The target is a BppU N-terminal domain-containing protein from Paenibacillus. Its binding site is a stretch of beta strands bordered by loops, and the binder is a 117-residue nanobody. All structures and changes in binding described here are computed, and none has been confirmed by measurement.

Target sequence: MAMKNQNFEMFAGDTKNVTVTVTGVDLTGASVKWAMKKSIYNAEPDVYKDTLTGVTITAPDKFVIAFKPADTAALSGGFYHEAEVTDASGNVSTLLSGTITVNRSGV

Starting nanobody: QVQLVESGGGLVQSGDSLRLSCTASGRSISLYLVGWYRQAPGKRRELVADILDESFINYADSVKGRFTISRDNTKDTVYLQMNSLKPEDTAVYYCNAFRLLSKSSYWGKGTQVTVSS

The predicted pose of the binder on its target:
């Protein structure tokens, strides 16, 4: 059960925490992976986070994606992003997908 | 497993239109990022357009304003409407369905588009 159209904006180079509240899934004992990417030509995501680094499960229905300045300082424009959960039983499913707009920082 | 079948290619004249279809079978591709790619002889495969939903659609600069990508998830089909075709659009066109985190990537066998002057 994926939460589609999870869209947000940020400025390149900002420190930003994005809190995601999920429905229909219990994150207790789970792990989460999250990534964003502009083009699928390159195999590697432009930014990657997981529950070992950059994603924190803060409640059974919430997790936080923590952006550091270096994550987006050189980025701009529209990106596709996706989160995936592996639950306590090892079942893997898509949590969400959507877009991120990275706005160029001012002078 | 997902199988992708492209259709709608052919030989046309410069200025003509074609509509390509990419239909999935096996598993639904409704959650996949779906894209059209093309490869001309002696060139690398390049992105033409991709779509997740109405809020995430991208076009290569060379096709903006001429090509339109759309999807109908009830038919597991993605379309590429190609207007004002040029000889430079001649290529094999491939459909791709992609999931970012699982890195699952499925390719069709391609459909030939040939645009003569």
């Amino acid at each position: 059960m994926a939460m589609k159209n999870q869209n947000f904006e940020m400025f390149a180079g900002d420190t930003k925490n994005v809190t995601v509240t999920v429905t229909g899934v219990d994150l207790t004992g789970a792990s989460v992976k999250w990534a964003m990417k502009k083009s699928i030509y390159n195999a590697e995501p432009d930014v990657y986070k997981d529950t070992l680094t950059g994603v924190t499960i803060t409640a059974p229905d919430k997790f936080v994606i923590a952006f550091k300045p270096a994550d987006t300082a050189a980025l701009s424009g529209g990106f596709y992003h996706e989160a995936e959960v592996t639950d306590a039983s090892g079942n893997v499913s898509t949590l969400l997908s959507g877009t991120i707009t990275v706005n160029r920082s001012g002078v | 497993q997902v199988q992708l079948v492209e259709s709608g290619g052919g030989l046309v004249q410069s200025g003509d239109s074609l509509r390509l279809s990419c239909t999935a079978s096996g598993r639904s591709i409704s959650l996949y990022l779906v894209g059209w790619y093309r490869q001309a002889p002696g060139k690398r495969r390049e992105l033409v357009a991709d779509i997740l939903d109405e809020s995430f659609i991208n076009y290569a600069d060379s096709v903006k304003g001429r090509f339109t990508i759309s999807r109908d998830n009830t038919k597991d089909t993605v379309y590429l409407q190609m207007n004002s075709l040029k000889p430079e659009d001649t290529a094999v066109y491939y459909c791709n369905a992609f999931r970012l985190l699982s890195k699952s990537s499925y390719w069709g066998k391609g459909t030939q588009v040939t645009v003569s002057s």

Residues are numbered sequentially along each chain, not by an antibody scheme. At the outset, the nanobody's CDR3 loop lies against the strands around target E82, which forms hydrogen bonds with the backbone of binder L100 and L101. CDR2 covers target Y80, while CDR1 reaches target K4, I40 and Y80. Each trial mutates the working design, meaning the best so far, and is judged against it.

The first trial is R99L, in CDR3. The binder's arginine forms a salt bridge with target E82 and a hydrogen bond to target T94. With R99L introduced, the predicted affinity of the binder for the target rises, and the mutation is kept. The leucine rests against T94, and binder L31 gains contacts with target L96 and S97, although a salt bridge between binder K103 and target E44 disappears. Charged groups pay a price for shedding water, so nonpolar packing may be worth more here than the ion pairs it replaces.

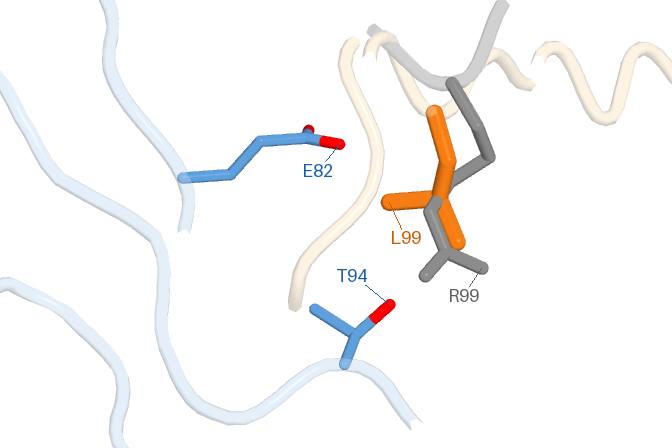
R99L beside target E82 and T94, with the old side chain in gray, the new one in orange and target residues in blue. Dashes in these pictures mark polar contacts in a single prediction; some don't hold up in repeat predictions, and the text doesn't count them.

Trial 2 is D50S+L52P+D53P+L100Y. In CDR2, binder D50 grazes target I40, L52 lies against target Y80 and G98, and D53 skims target N5, N7 and T99. Binder L100 contacts target A35, K37 and Y80. Should the binder carry all four mutations, its affinity is expected to fall sharply, so they are dropped. The variant cannot be placed reliably on the target. Two adjacent prolines could distort CDR2, but their effect cannot be separated from the rest.

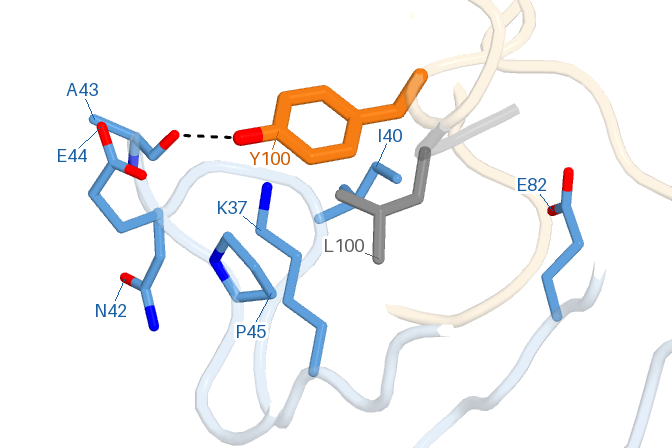
L100Y with target K37, I40, E44, P45 and E82.

Trial 3 examines D50A, replacing the aspartate at the edge of target I40. Predicted binding is enhanced, and the mutation joins the working design. Alanine touches I40 just as lightly, so the contacts do not explain the gain. One possibility is that it helps to remove a charge from beside a hydrophobic side chain.

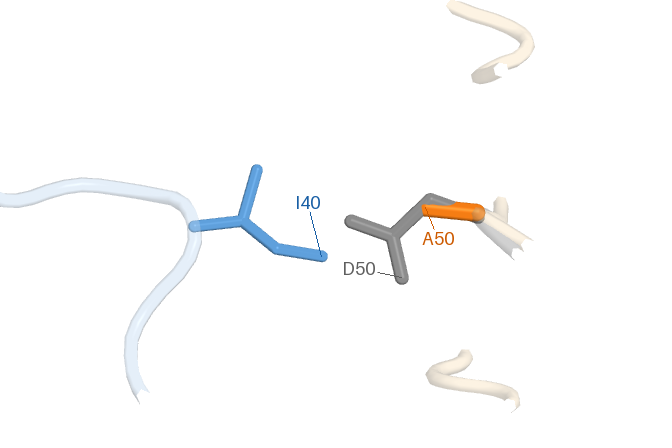
D50A next to target I40.

Trial 4 is N58H+L100F. Binder N58 leans on target I40, and L100 sits among target A35, K37 and Y80. With the pair introduced, computed affinity rises, and both are carried forward. The histidine keeps I40 and adds packing and a hydrogen bond with target Y41. The phenylalanine retains the leucine's contacts and extends to target M36 and H81. Either ring may help by covering more surface, and the trial does not tell them apart.

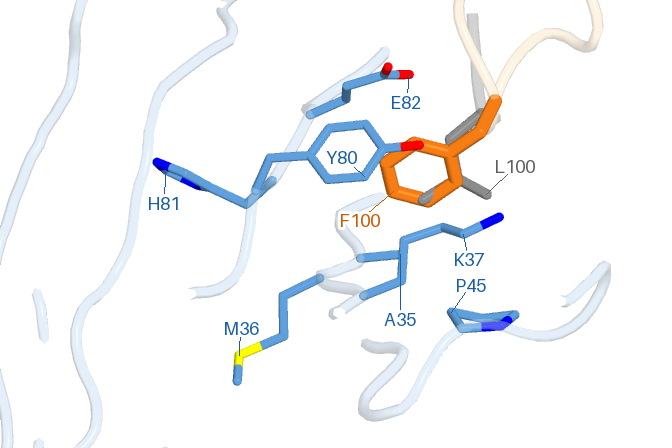
L100F among target A35, M36, K37, Y80, H81 and E82.

Trial 5, H58L+F100R, replaces the histidine on target I40 and Y41 and the phenylalanine beside target K37 and Y80. Should the binder carry this pair, its affinity is predicted to drop steeply, and the working design stays as it is. No dependable binding pose emerges. Arginine would bring a positive charge near K37, into a spot that accepts hydrophobic side chains, though losing the histidine's hydrogen bond could also matter.

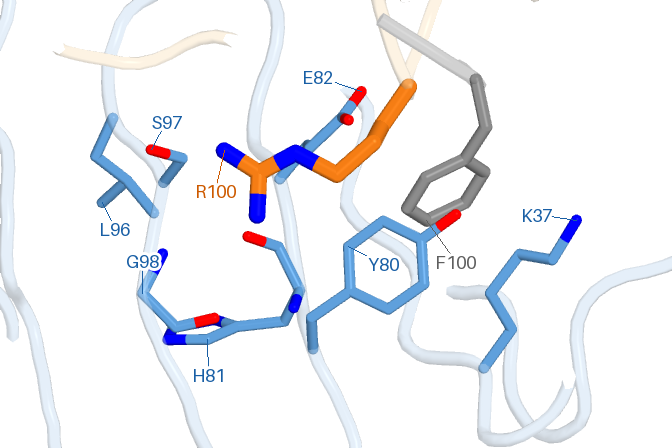
F100R laid onto the earlier design's pose, with target K37, Y80, H81 and E82.

Trial 6 is L31R+L52V+D53N+F56V. Binder L31 touches target A2, K4, T94, L96 and S97. In CDR2, L52 meets target Y80 and G98, D53 lies loosely near target T99, and F56 covers target I40 and G78 through Y80. Modelled binding is greatly diminished by the set, which is discarded. The complex is too uncertain to read contacts from. Shrinking two hydrophobic side chains and charging a third plausibly removes too much packing.

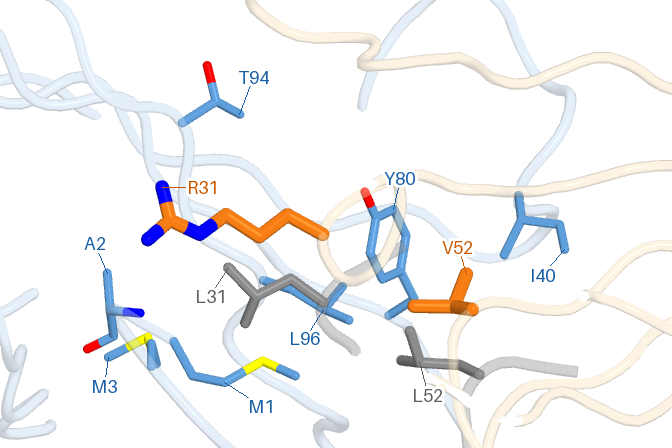
L31R and L52V with target A2, M3, I40, Y80, T94 and L96.

Trial 7 is L33I, at a CDR1 leucine that contacts target I40 and Y80. With L33I introduced, predicted affinity falls, so leucine stays. Isoleucine reaches the same two residues, but there are shifts elsewhere: binder F56 gains target K38, while binder F100 and L101 lose target M36 and Y48, respectively. Branching closer to the backbone may nudge the nanobody into a less favorable fit.

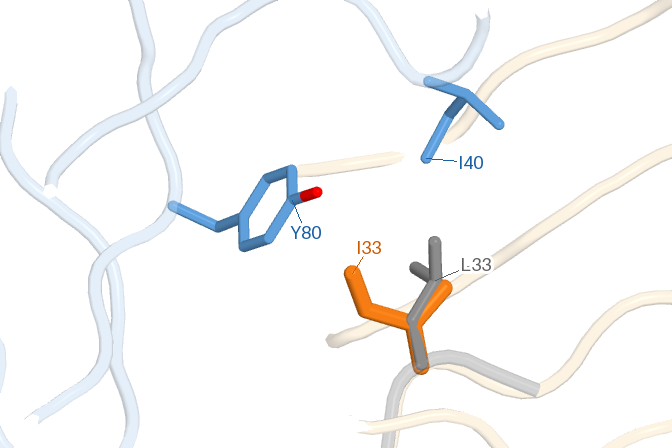
L33I with target I40 and Y80.

Trial 8 is L99N, where the binder's leucine lies against target E82 and T94. Should the binder carry L99N, its affinity is expected to fall a long way, and the mutation is set aside. The prediction settles on no trustworthy pose. Asparagine is close to leucine in size but polar, which suggests that nonpolar character matters at this position.

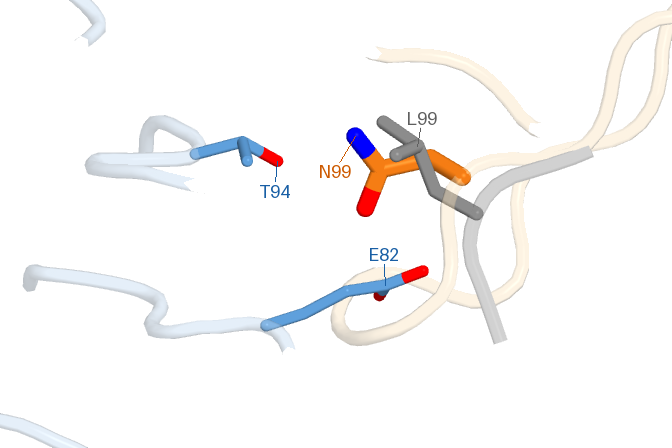
L99N laid onto the earlier design's pose, beside target E82 and T94.

Trial 9 examines L52F, at the CDR2 leucine over target Y80 and G98. Predicted binding is diminished, and the working design keeps its leucine. The ring adds target S97 and T99, yet binder L31, S55 and L99 lose their respective contacts with target L96, T99 and T94. In this setting, making room for a larger side chain seems to cost more than it earns.

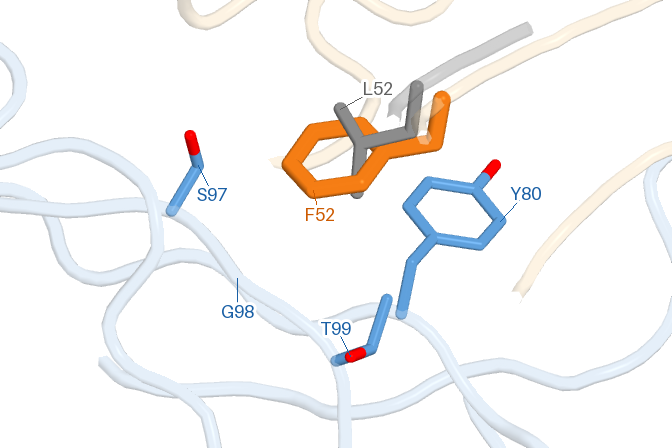
L52F with target Y80, S97, G98 and T99.

Trial 10 is L31R+D53N+F56Y+L99R. Binder L31 spans the target's N-terminal segment and the strand around S97, and D53 brushes target N5, N7 and T99. Binder F56 covers the patch around target Y80, and L99 meets target E82 and T94. With these four introduced, computed affinity falls sharply, and none is kept. There is no reliable pose to inspect. Exchanging two interface leucines for arginines is a likely burden, although the other mutations may contribute.

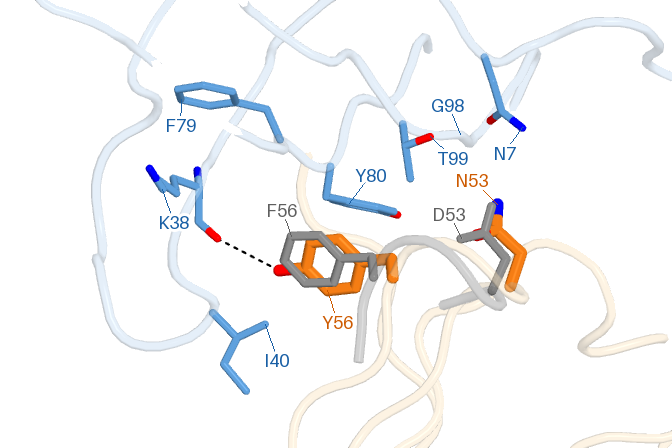
F56Y and D53N with target N7, K38, I40, F79, Y80 and T99.

Trial 11 takes L99R alone, returning the leucine on target E82 and T94 to the starting arginine. Should the binder carry L99R, its affinity is predicted to fall heavily, so L99 remains. Arginine recovers its salt bridge to E82 and its hydrogen bond to T94, but binder L31 loses both its contact with target L96 and its backbone hydrogen bond to target S97. This echoes the first trial, and suggests that an attractive local salt bridge can come at the expense of a neighboring loop.

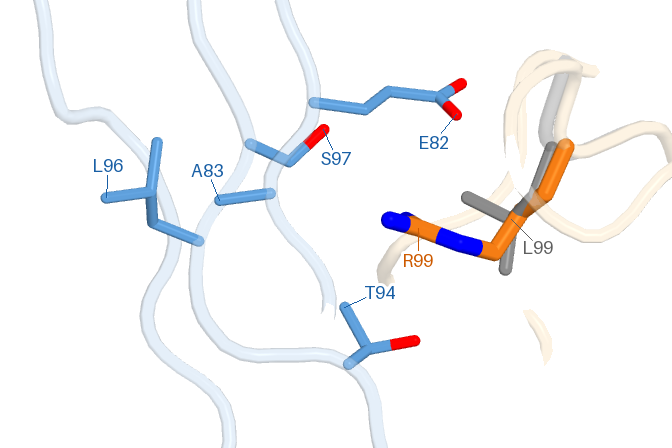
L99R with target E82, A83, T94, L96 and S97.

Trial 12 examines L33Y, at the binder leucine touching target I40 and Y80. Modelled binding is greatly diminished, and the mutation is dropped. The variant has no convincing placement on the target. Tyrosine may simply be too large, and together with the isoleucine result this points to a space that is particular about shape.

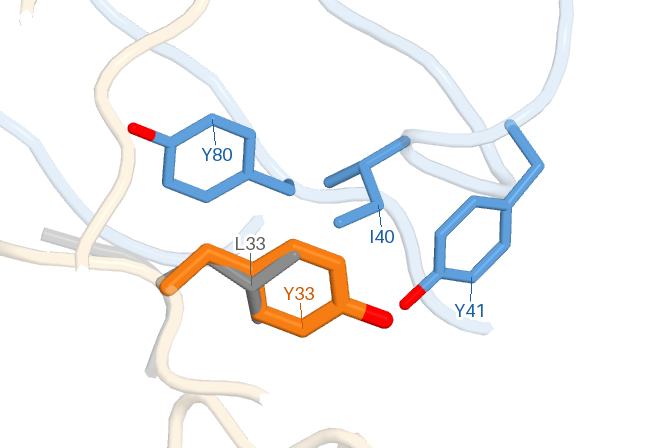
L33Y with target I40, Y41 and Y80.

Trial 13 is L52F+H58N+N96V+F100L. Binder L52 contacts target Y80 and G98, H58 engages target I40 and Y41, and F100 lies across target A35 to K37 and Y80 to E82. Binder N96 has no consistent contact with the target. With the four introduced, predicted affinity rises, and this becomes the working design, with positions 58 and 100 back to their starting residues.

The new F52 covers target Y80 and S97 through T99, and N58 forms a hydrogen bond to the backbone of target I40. L100 touches target I40 and Y80, while V96 still has no steady partner on the target. Binder L31 trades packing against target L96 and S97 for M3 and N5, and framework residue L47 gains a backbone hydrogen bond with target Y41. Since L52F alone was unfavorable, its effect may depend on its companions, perhaps through a small reseating of the nanobody. No single mutation can take the credit.

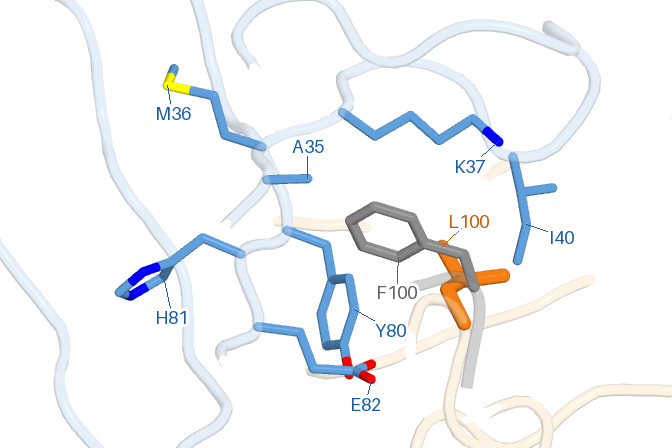
F100L among target A35, K37, I40, Y80 and E82.

Trial 14 is L101H. This CDR3 leucine lies against target W34, E82, A83 and E84. Should the binder carry L101H, its affinity is expected to fall steeply, so leucine is retained. Histidine preserves the packing and backbone hydrogen bond with E82 but loses the other three residues. The backbone bond apparently needs support from a nonpolar side chain lying across the strands, even with two glutamates nearby.

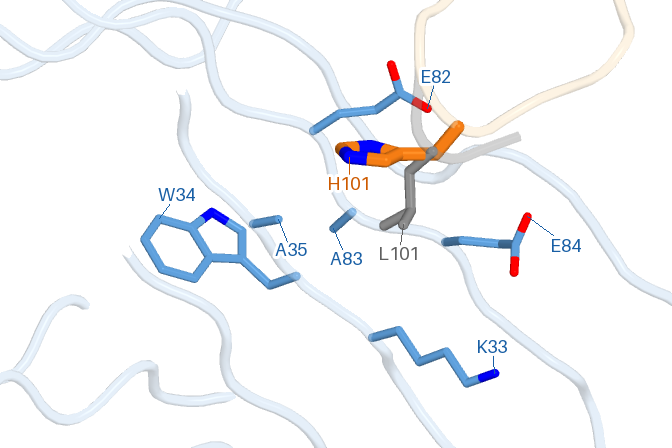
L101H with target K33, W34, A35, E82, A83 and E84.

Trial 15 examines L31I, at the CDR1 leucine that now contacts target M3, K4 and N5. Predicted binding is diminished, and the working design is unchanged. Isoleucine holds on to M3 and the backbone hydrogen bond with target S97, but no longer reaches K4 or N5. Leucine's shape probably follows this loop more closely.

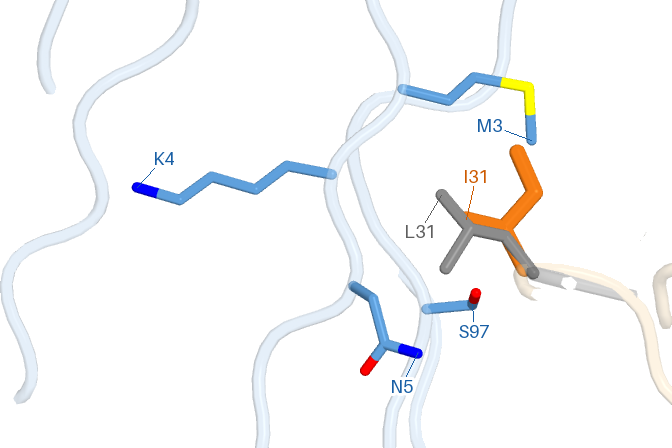
L31I with target M3, K4, N5 and S97.

Trial 16 is F52Y, adding a hydroxyl to the binder ring that covers target Y80, S97, G98 and T99. With F52Y introduced, computed affinity holds about steady, and phenylalanine stays. Tyrosine keeps the packing and adds hydrogen bonds to target N5 and S97, while binder L31 loses target M3 and N5 and picks up A2. The new bonds may do little more than repay the cost of taking the hydroxyl out of water and rearranging CDR1.

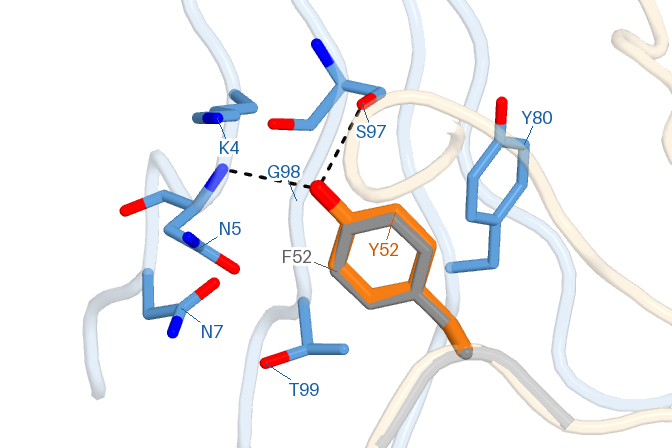
F52Y with target N5, Y80, S97, G98 and T99.

The best design overall is the one from trial 13. It differs from the start by D50A+L52F+N96V+R99L and is predicted to bind far better, with a confidently modelled interface.

Final nanobody: QVQLVESGGGLVQSGDSLRLSCTASGRSISLYLVGWYRQAPGKRRELVAAIFDESFINYADSVKGRFTISRDNTKDTVYLQMNSLKPEDTAVYYCVAFLLLSKSSYWGKGTQVTVSS

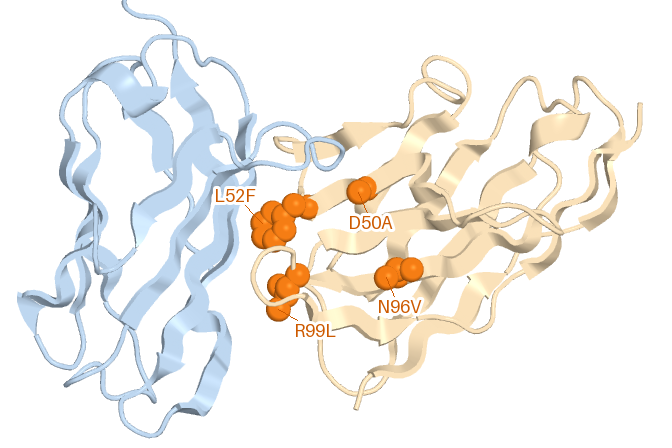
The whole final complex, with the target in pale blue, the binder in pale orange and the side chains that differ from the start as orange spheres.

For this target, the predictions favor well-fitted hydrophobic side chains arranged around backbone hydrogen bonds. In CDR3, the backbone of binder residues 100 to 102 bonds to target E82, with leucine preferred at 99, against target T94, and at 101, against target W34 and A83. Position 100 appears in improved designs as either leucine or phenylalanine. CDR1 favors leucine over even isoleucine, both at 31, on the target's N-terminal loop, and at 33, on target Y80. In CDR2, F52 and F56 also gather around Y80, although the ring at 52 is favored only alongside the accompanying mutations at 58, 96 and 100, where tyrosine serves about as well. Near target I40, alanine is preferred to aspartate at binder position 50, and asparagine or histidine at 58 supplies a hydrogen bond.

The predictions argue against arginine or asparagine at binder position 99, histidine at 101 and a bulky ring at 33. Prolines in CDR2 and arginine at 31 or 100 are also suspect, though they were tried only in combinations. An extra salt bridge or hydrogen bond does not by itself improve predicted binding, so each should be weighed against the packing it disturbs elsewhere.